Engineer: What surface does the binder cover?

Analyst: Mostly strands and some adjoining loops of a DUF736 family protein, where nonpolar and charged side chains mix. All structures and outcomes here are computed predictions, not assay measurements.

Engineer: The target sequence is: MATTIATLTQKTDGILEGVFATIRVNAPIAIIPNASKSSEEAPDYRVIHRKTGFEIGAGWNRIARQTGEEYLSVKLEAPEIGVIFGNLAPAPGGDPSKKVILWNNPD

The starting nanobody is: EVQLVESGGGLVQAGESLRLSCAASGSLLNVDSAGWYRQPPGKQREGVAAIMLFNRTKYAESVKGRFAISKANAKNTVYLQMNSLRPEDTAVYYCKVRDGTAVYWGQGTQVTVSS

Here is the predicted structure of the unmutated complex.
């Protein structure tokens, strides 16, 4: 069962805004393009704490080698949360502008 | 619901170029991904190129440097420019769009590259 750790809405300019929420942390966040991407390995997008501008994560557009399916990986990292991996995915309910980050438990 | 119609396929000689078009019946602005897949004769469908979140492009290794994907949002069209074509590029090429949980496929257009 996948655990939702963020809910977001994609704005008309393509920027995602929403809330990262766990038991201990509730933070307003945005996902924005990485304007300084200079290599294939560099992140495609950044995760920003909206009130402070502090970067709390990064993400990559990926293609699964075995299936060719697109997926969106996310790494979140901050003193309050440690390191959390997840995937950016459509939210339930059929609204294409609504997204979630699903926790990718390493085990 | 979005319908996708591919065009621009045909028979060409190795080394030549083709440009495929995928016309969408709806907006392609802010879709999760738009891309091209191909099915070579007797093989499974494989990914070729995609435009993903924030208009970032990804390519299969076999086509990097030869193929270029683009999206014209004002025309609701995705393009695949295929340069320096090789016989192994012979396949039916399909357009795919993902918008939320919805996935749309085109009907395919045949590309045949003779040596």

Numbering is sequential along each chain, without an antibody scheme. What happens with binder mutations Ala34Val in CDR1 and Asn55Asp in CDR2?

Analyst: Neither original residue touches the target steadily. The pair gives a predicted gain and becomes the baseline. The replacements make no steady contact either. Binder Tyr37 now rests against target Gly68, but the contacts offer no clear explanation.

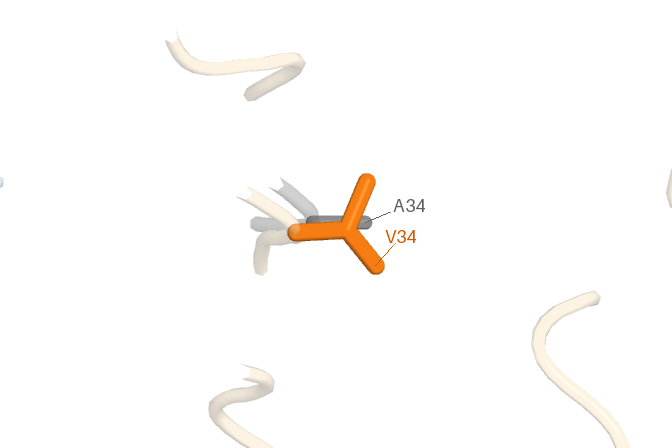
Ala34Val, with no target residue near enough to draw; close-ups show old side chains in gray, new ones in orange and target residues in blue. The close-ups each come from a single predicted structure, whose polar contacts are dashed; only those that persist from model to model count as bonds in the text.

Engineer: What about Met52Gln in CDR2 with Asp99Met in CDR3?

Analyst: Met52 lies against target Asn61, Arg62 and Glu70, and Asp99 against target Pro96. Predicted affinity falls. Gln52 hydrogen-bonds to the backbone of target Arg62 and Tyr71, while Met99 keeps the proline contact. The new bonds may not repay the cost of burying a polar amide, though either mutation could be responsible.

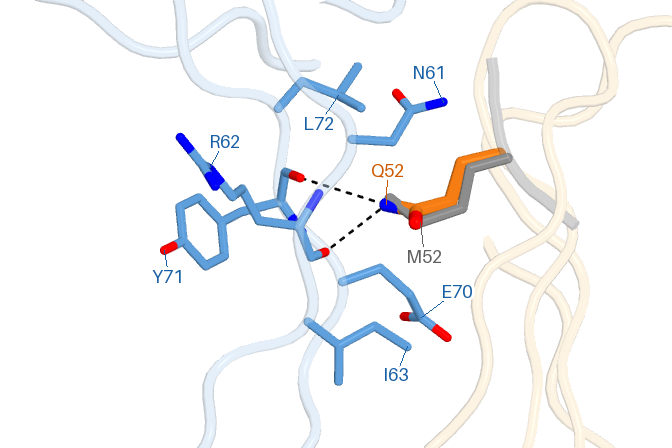
Met52Gln near target Asn61, Arg62, Glu70 and Tyr71.

Engineer: And Phe54Val in CDR2?

Analyst: The ring sits among target Ile15, Ile31, Ile32, Pro33 and Tyr45. This is a large predicted loss, and the variant cannot be placed reliably on the target. Short, branched valine probably fails to cover that nonpolar patch.

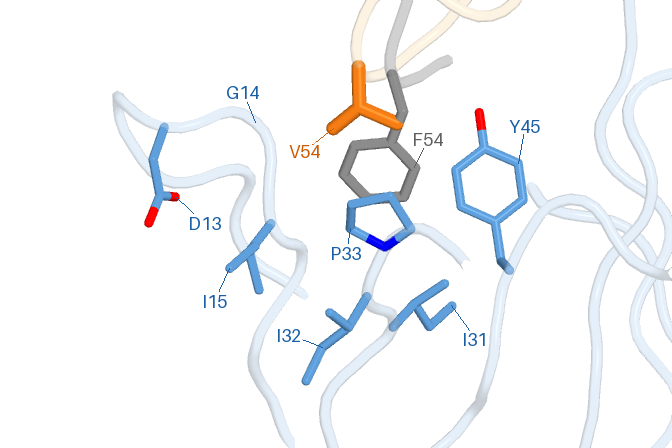
Phe54Val beside target Ile15, Ile31, Ile32, Pro33 and Tyr45.

Engineer: How do Ala50Leu and Arg56Tyr, both in CDR2, fare?

Analyst: Ala50 grazes target Ile63. Arg56 hydrogen-bonds to the backbone of target Asn34 and Asp44, and leans on Lys37 and Asp44. The variant ranks far lower, with no trustworthy binding position. Leucine may crowd the interface, or tyrosine may be unable to reproduce arginine's bonds.

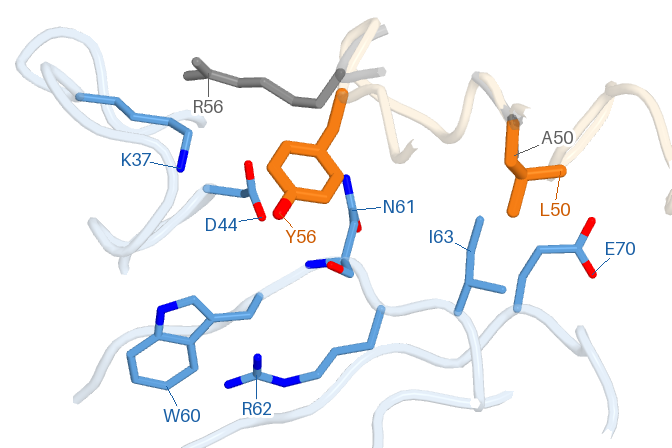
Ala50Leu and Arg56Tyr laid onto the baseline's pose, near target Lys37, Asp44 and Ile63.

Engineer: What does Lys58Ala do?

Analyst: This CDR2 lysine forms salt bridges with target Glu40 and Asp44, hydrogen-bonds to the Asn61 backbone and touches Asn61 and Ile63. Predicted affinity rises sharply, making this the baseline. Ala58 nestles against target Asn61, Arg62 and Ile63. In the binder's framework, Gly47 and Tyr37 gain bonds to the backbone of target Gly68 and Glu70, respectively, although binder Met52 and Leu53 give up some contacts. The small side chain probably lets the nanobody settle more snugly, outweighing the salt bridges.

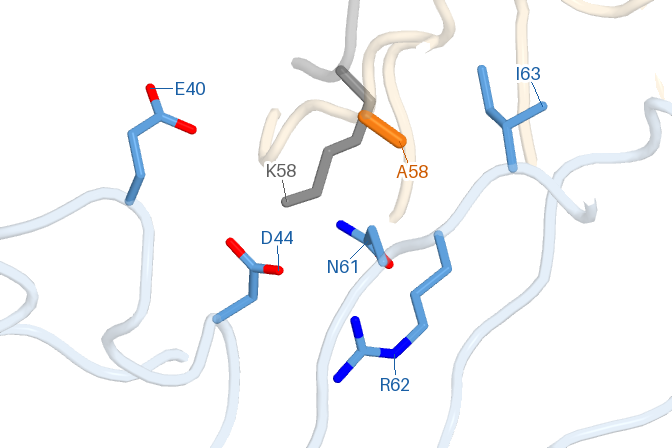
Lys58Ala with target Glu40, Asp44, Asn61, Arg62 and Ile63.

Engineer: What about Met52Ile with Tyr59Ser, also in CDR2?

Analyst: Met52 now touches target Asn61, Glu70 and Tyr71, while Tyr59 just brushes target Ile63. The variant is a much poorer predicted binder, so the baseline stands. Ile52 misses Tyr71, and Ser59 remains marginal. Despite new polar contacts elsewhere, a branched side chain may fit worse than flexible methionine, though the serine could contribute.

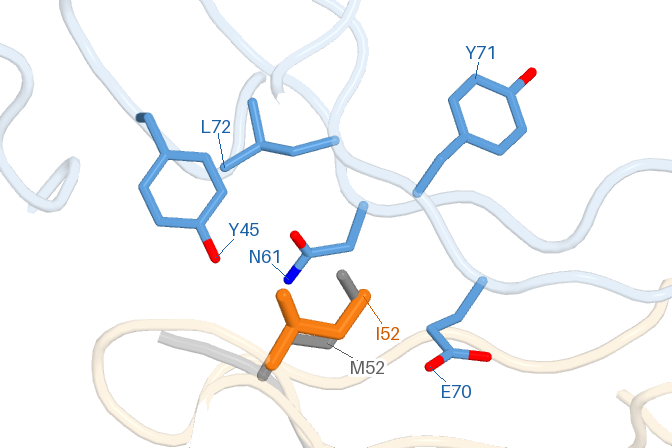
Met52Ile near target Asn61, Glu70 and Tyr71.

Engineer: And Met52Ser with Tyr59Ile?

Analyst: Starting from those same contacts, predicted affinity decreases. Ser52 hydrogen-bonds to target Asn61 but leaves Glu70 and Tyr71, and Ile59 hardly reaches target Ile63. Binder Ser33 and Tyr37 also lose contacts with Glu70. Methionine's long nonpolar chain seems useful here, although every replacement comes with a second mutation.

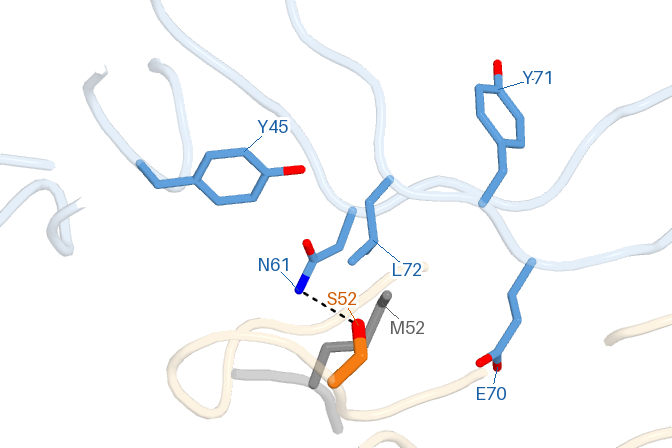
Met52Ser near target Asn61, Glu70 and Tyr71.

Engineer: How does Phe54Arg with Thr101Ala in CDR3 compare?

Analyst: In this baseline, Phe54 covers target Gly14, Ile15 and Pro33, and Thr101 rests on target Pro90. The pair ranks far lower. Arg54 bonds to the backbone of target Asp13 and loses Ile15, while Ala101 scarcely meets Pro90. A charge probably suits the nonpolar patch poorly, and the thinner proline contact may add to the cost.

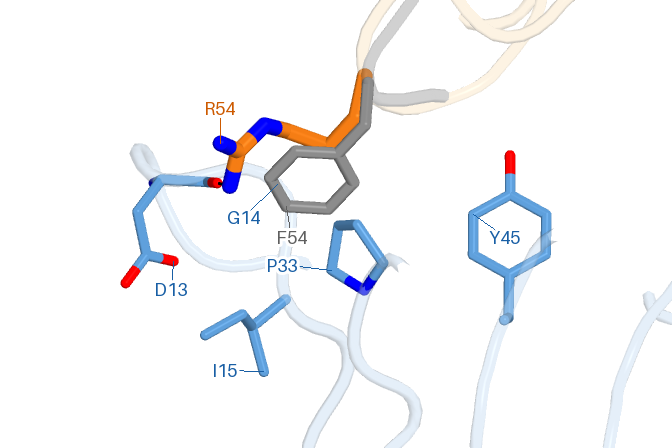
Phe54Arg with target Asp13, Gly14, Ile15 and Pro33.

Engineer: What happens with Ser33Lys in CDR1 and Arg98Tyr in CDR3?

Analyst: Both original residues engage target Glu70, the serine through a hydrogen bond and the arginine through a salt bridge. Predicted affinity falls steeply, and no dependable arrangement of the complex emerges. Lysine may be too long for the serine's place, and tyrosine cannot supply arginine's charge.

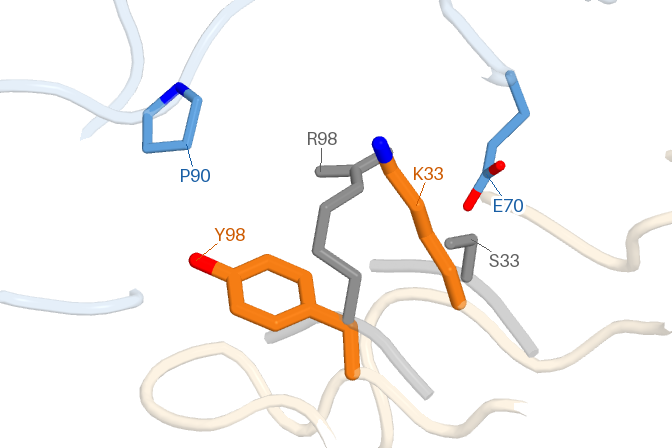
Ser33Lys and Arg98Tyr near target Glu70 and Pro90.

Engineer: And Val103Thr?

Analyst: This CDR3 valine has no lasting target contact. Predicted affinity is essentially unchanged, and the baseline stays. Threonine is similar in shape and also stays clear of the target, which probably explains the tolerance.

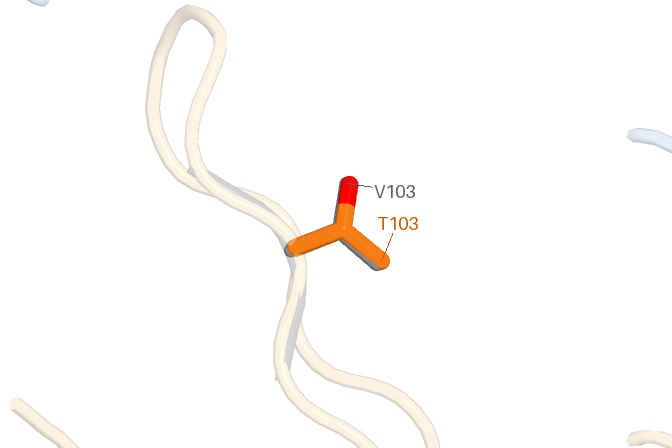
Val103Thr, with no target residue near enough to draw.

Engineer: What about Leu53Phe with Phe54Met?

Analyst: Leu53, in CDR2, touches target Leu16 and Tyr45 and bonds to Tyr45 through its backbone. Phe54 covers target Gly14, Ile15 and Pro33. The variant is a better predicted binder and becomes the baseline. Phe53 keeps leucine's contacts and adds target Gln10, Leu72, Leu88 and Lys99. Met54 extends the coverage to target Leu16, Ile31, Ile32 and Tyr45. Together they appear to fill this largely nonpolar surface more fully, but neither can be credited alone.

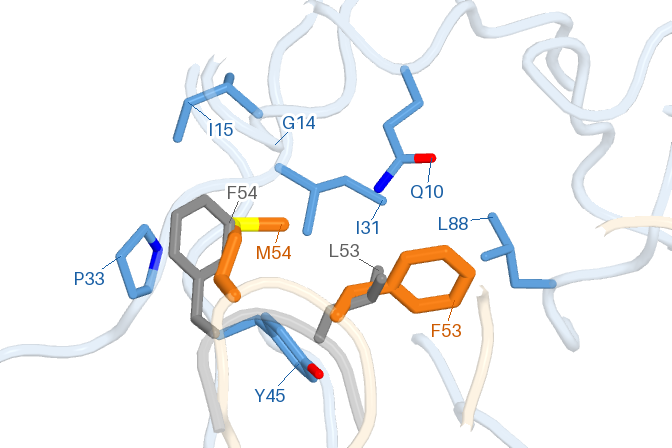
Leu53Phe and Phe54Met among target Gln10, Ile15, Ile31, Pro33, Tyr45 and Leu88.

Engineer: How do Met54Ser and Tyr59Gly fare?

Analyst: Met54 spans the patch around target Ile15, Ile31 and Tyr45, while Tyr59 skims target Ile63. The result is a predicted loss. Ser54 bonds to the backbone of target Gly14 and packs only against Pro33, and Gly59 stays peripheral. Lost nonpolar coverage is the likely cause, though glycine could also loosen the binder's backbone.

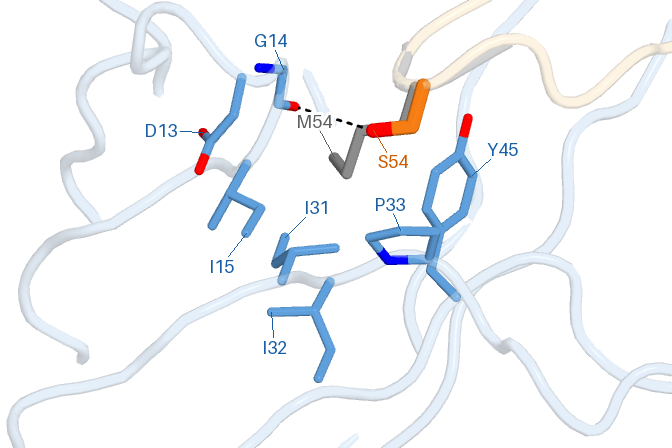
Met54Ser beside target Gly14, Ile15, Ile31, Pro33 and Tyr45.

Engineer: And Tyr59Trp alone?

Analyst: Tyrosine has only that glancing contact with target Ile63. The variant ranks about level and is not kept. Tryptophan gets no more purchase, and binder Ala58 loses touch with target Arg62. The larger ring seems to find nothing to fill.

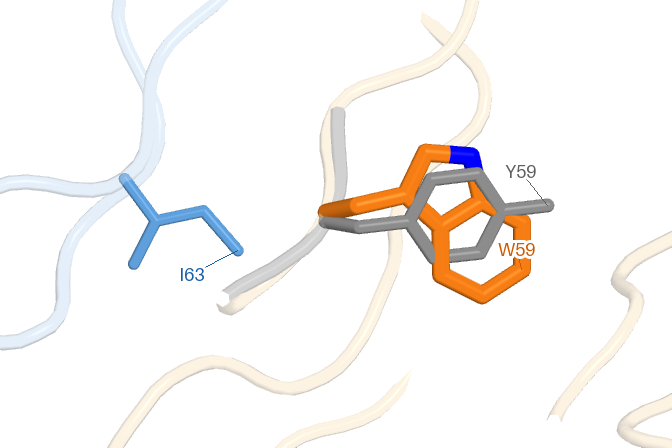
Tyr59Trp near target Ile63.

Engineer: What does Asp32Gln in CDR1 do?

Analyst: Asp32 forms a salt bridge with target Lys99. Predicted affinity decreases. Glutamine still hydrogen-bonds to the lysine, but the charge pairing is gone, as is the bridge from binder Arg98 to target Glu70. The negative charge probably matters here.

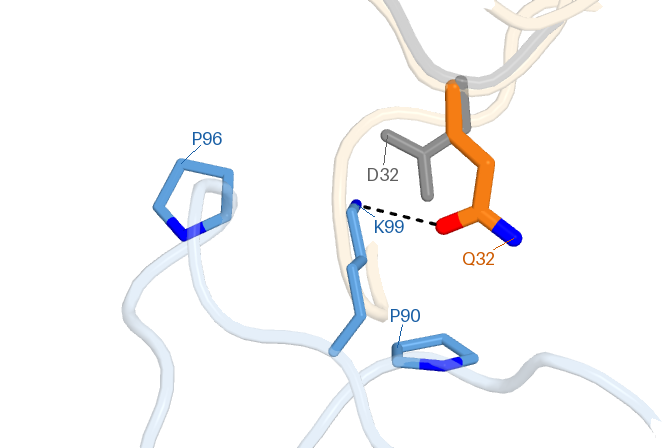
Asp32Gln with target Pro90, Pro96 and Lys99.

Engineer: What about Tyr59Gln?

Analyst: Again the tyrosine only grazes target Ile63. Predicted affinity holds about steady, so the baseline remains. Glutamine is equally peripheral. This tolerance suggests that the earlier paired losses owe more to binder positions 52 and 54, though those particular replacements at 59 are never isolated.

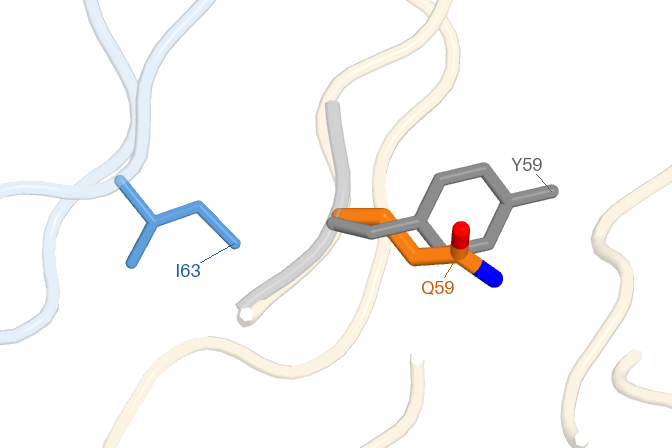
Tyr59Gln near target Ile63.

Engineer: And Phe53Trp with Arg56Asn?

Analyst: Phe53 contacts target Gln10, Leu16, Tyr45, Leu72, Leu88 and Lys99. Arg56 bonds to the backbone of target Asn34 and Asp44 and lies against Asp44 and Tyr45. The pair brings a large predicted loss. Trp53 loses Gln10, Leu16 and Lys99, while Asn56 keeps the packing without the hydrogen bonds. Tryptophan may be too bulky, asparagine too short, or both.

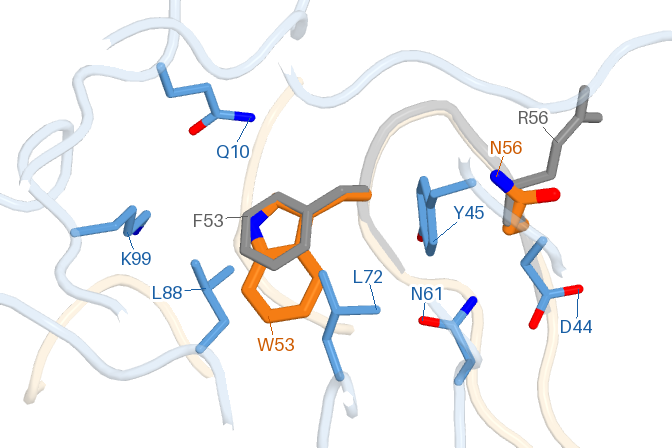
Phe53Trp and Arg56Asn among target Gln10, Asp44, Tyr45, Leu72, Leu88 and Lys99.

Engineer: Which design is best overall?

Analyst: The one carrying Ala34Val, Leu53Phe, Phe54Met, Asn55Asp and Lys58Ala. It is a far better predicted binder than the start, with a confidently modelled interface.

Its sequence is: EVQLVESGGGLVQAGESLRLSCAASGSLLNVDSVGWYRQPPGKQREGVAAIMFMDRTAYAESVKGRFAISKANAKNTVYLQMNSLRPEDTAVYYCKVRDGTAVYWGQGTQVTVSS

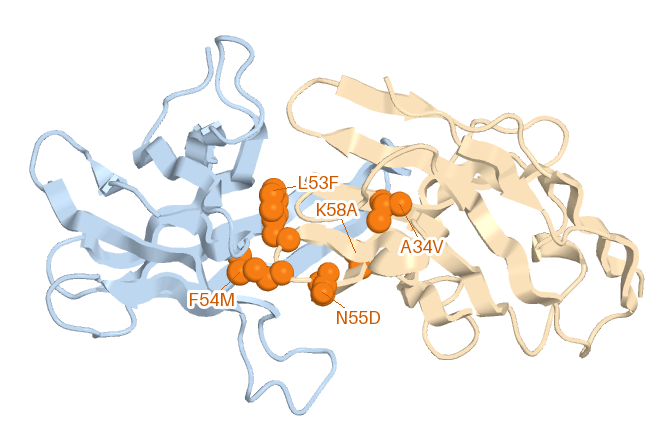
The final complex, with the target pale blue, the binder pale orange and side chains that differ from the start as orange spheres.

Engineer: So what does this target want from a binder?

Analyst: The predictions favor a nonpolar CDR2 core: phenylalanine at 53 against target Leu16, Tyr45, Leu72 and Leu88, paired with methionine at 54 over target Ile15, Ile31 and Pro33. Beside them they favor methionine at 52 and small alanine at 58, both against target Asn61.

Around that core, they favor keeping binder Arg56 bonded to the target backbone and binder Asp32 paired with target Lys99. Target Glu70 is met by hydrogen bonds from binder Ser33 and Tyr37 and salt bridges from binder Lys96 and Arg98. Binder positions 59 and 103 tolerate the single changes tried.

The predictions argue against short or charged side chains at 54, lysine at 58 and removing the charge at 32. Less certainly, since the mutations come in pairs, they discourage replacing Met52, Arg56 or Arg98, or enlarging Ser33, Ala50 or Phe53.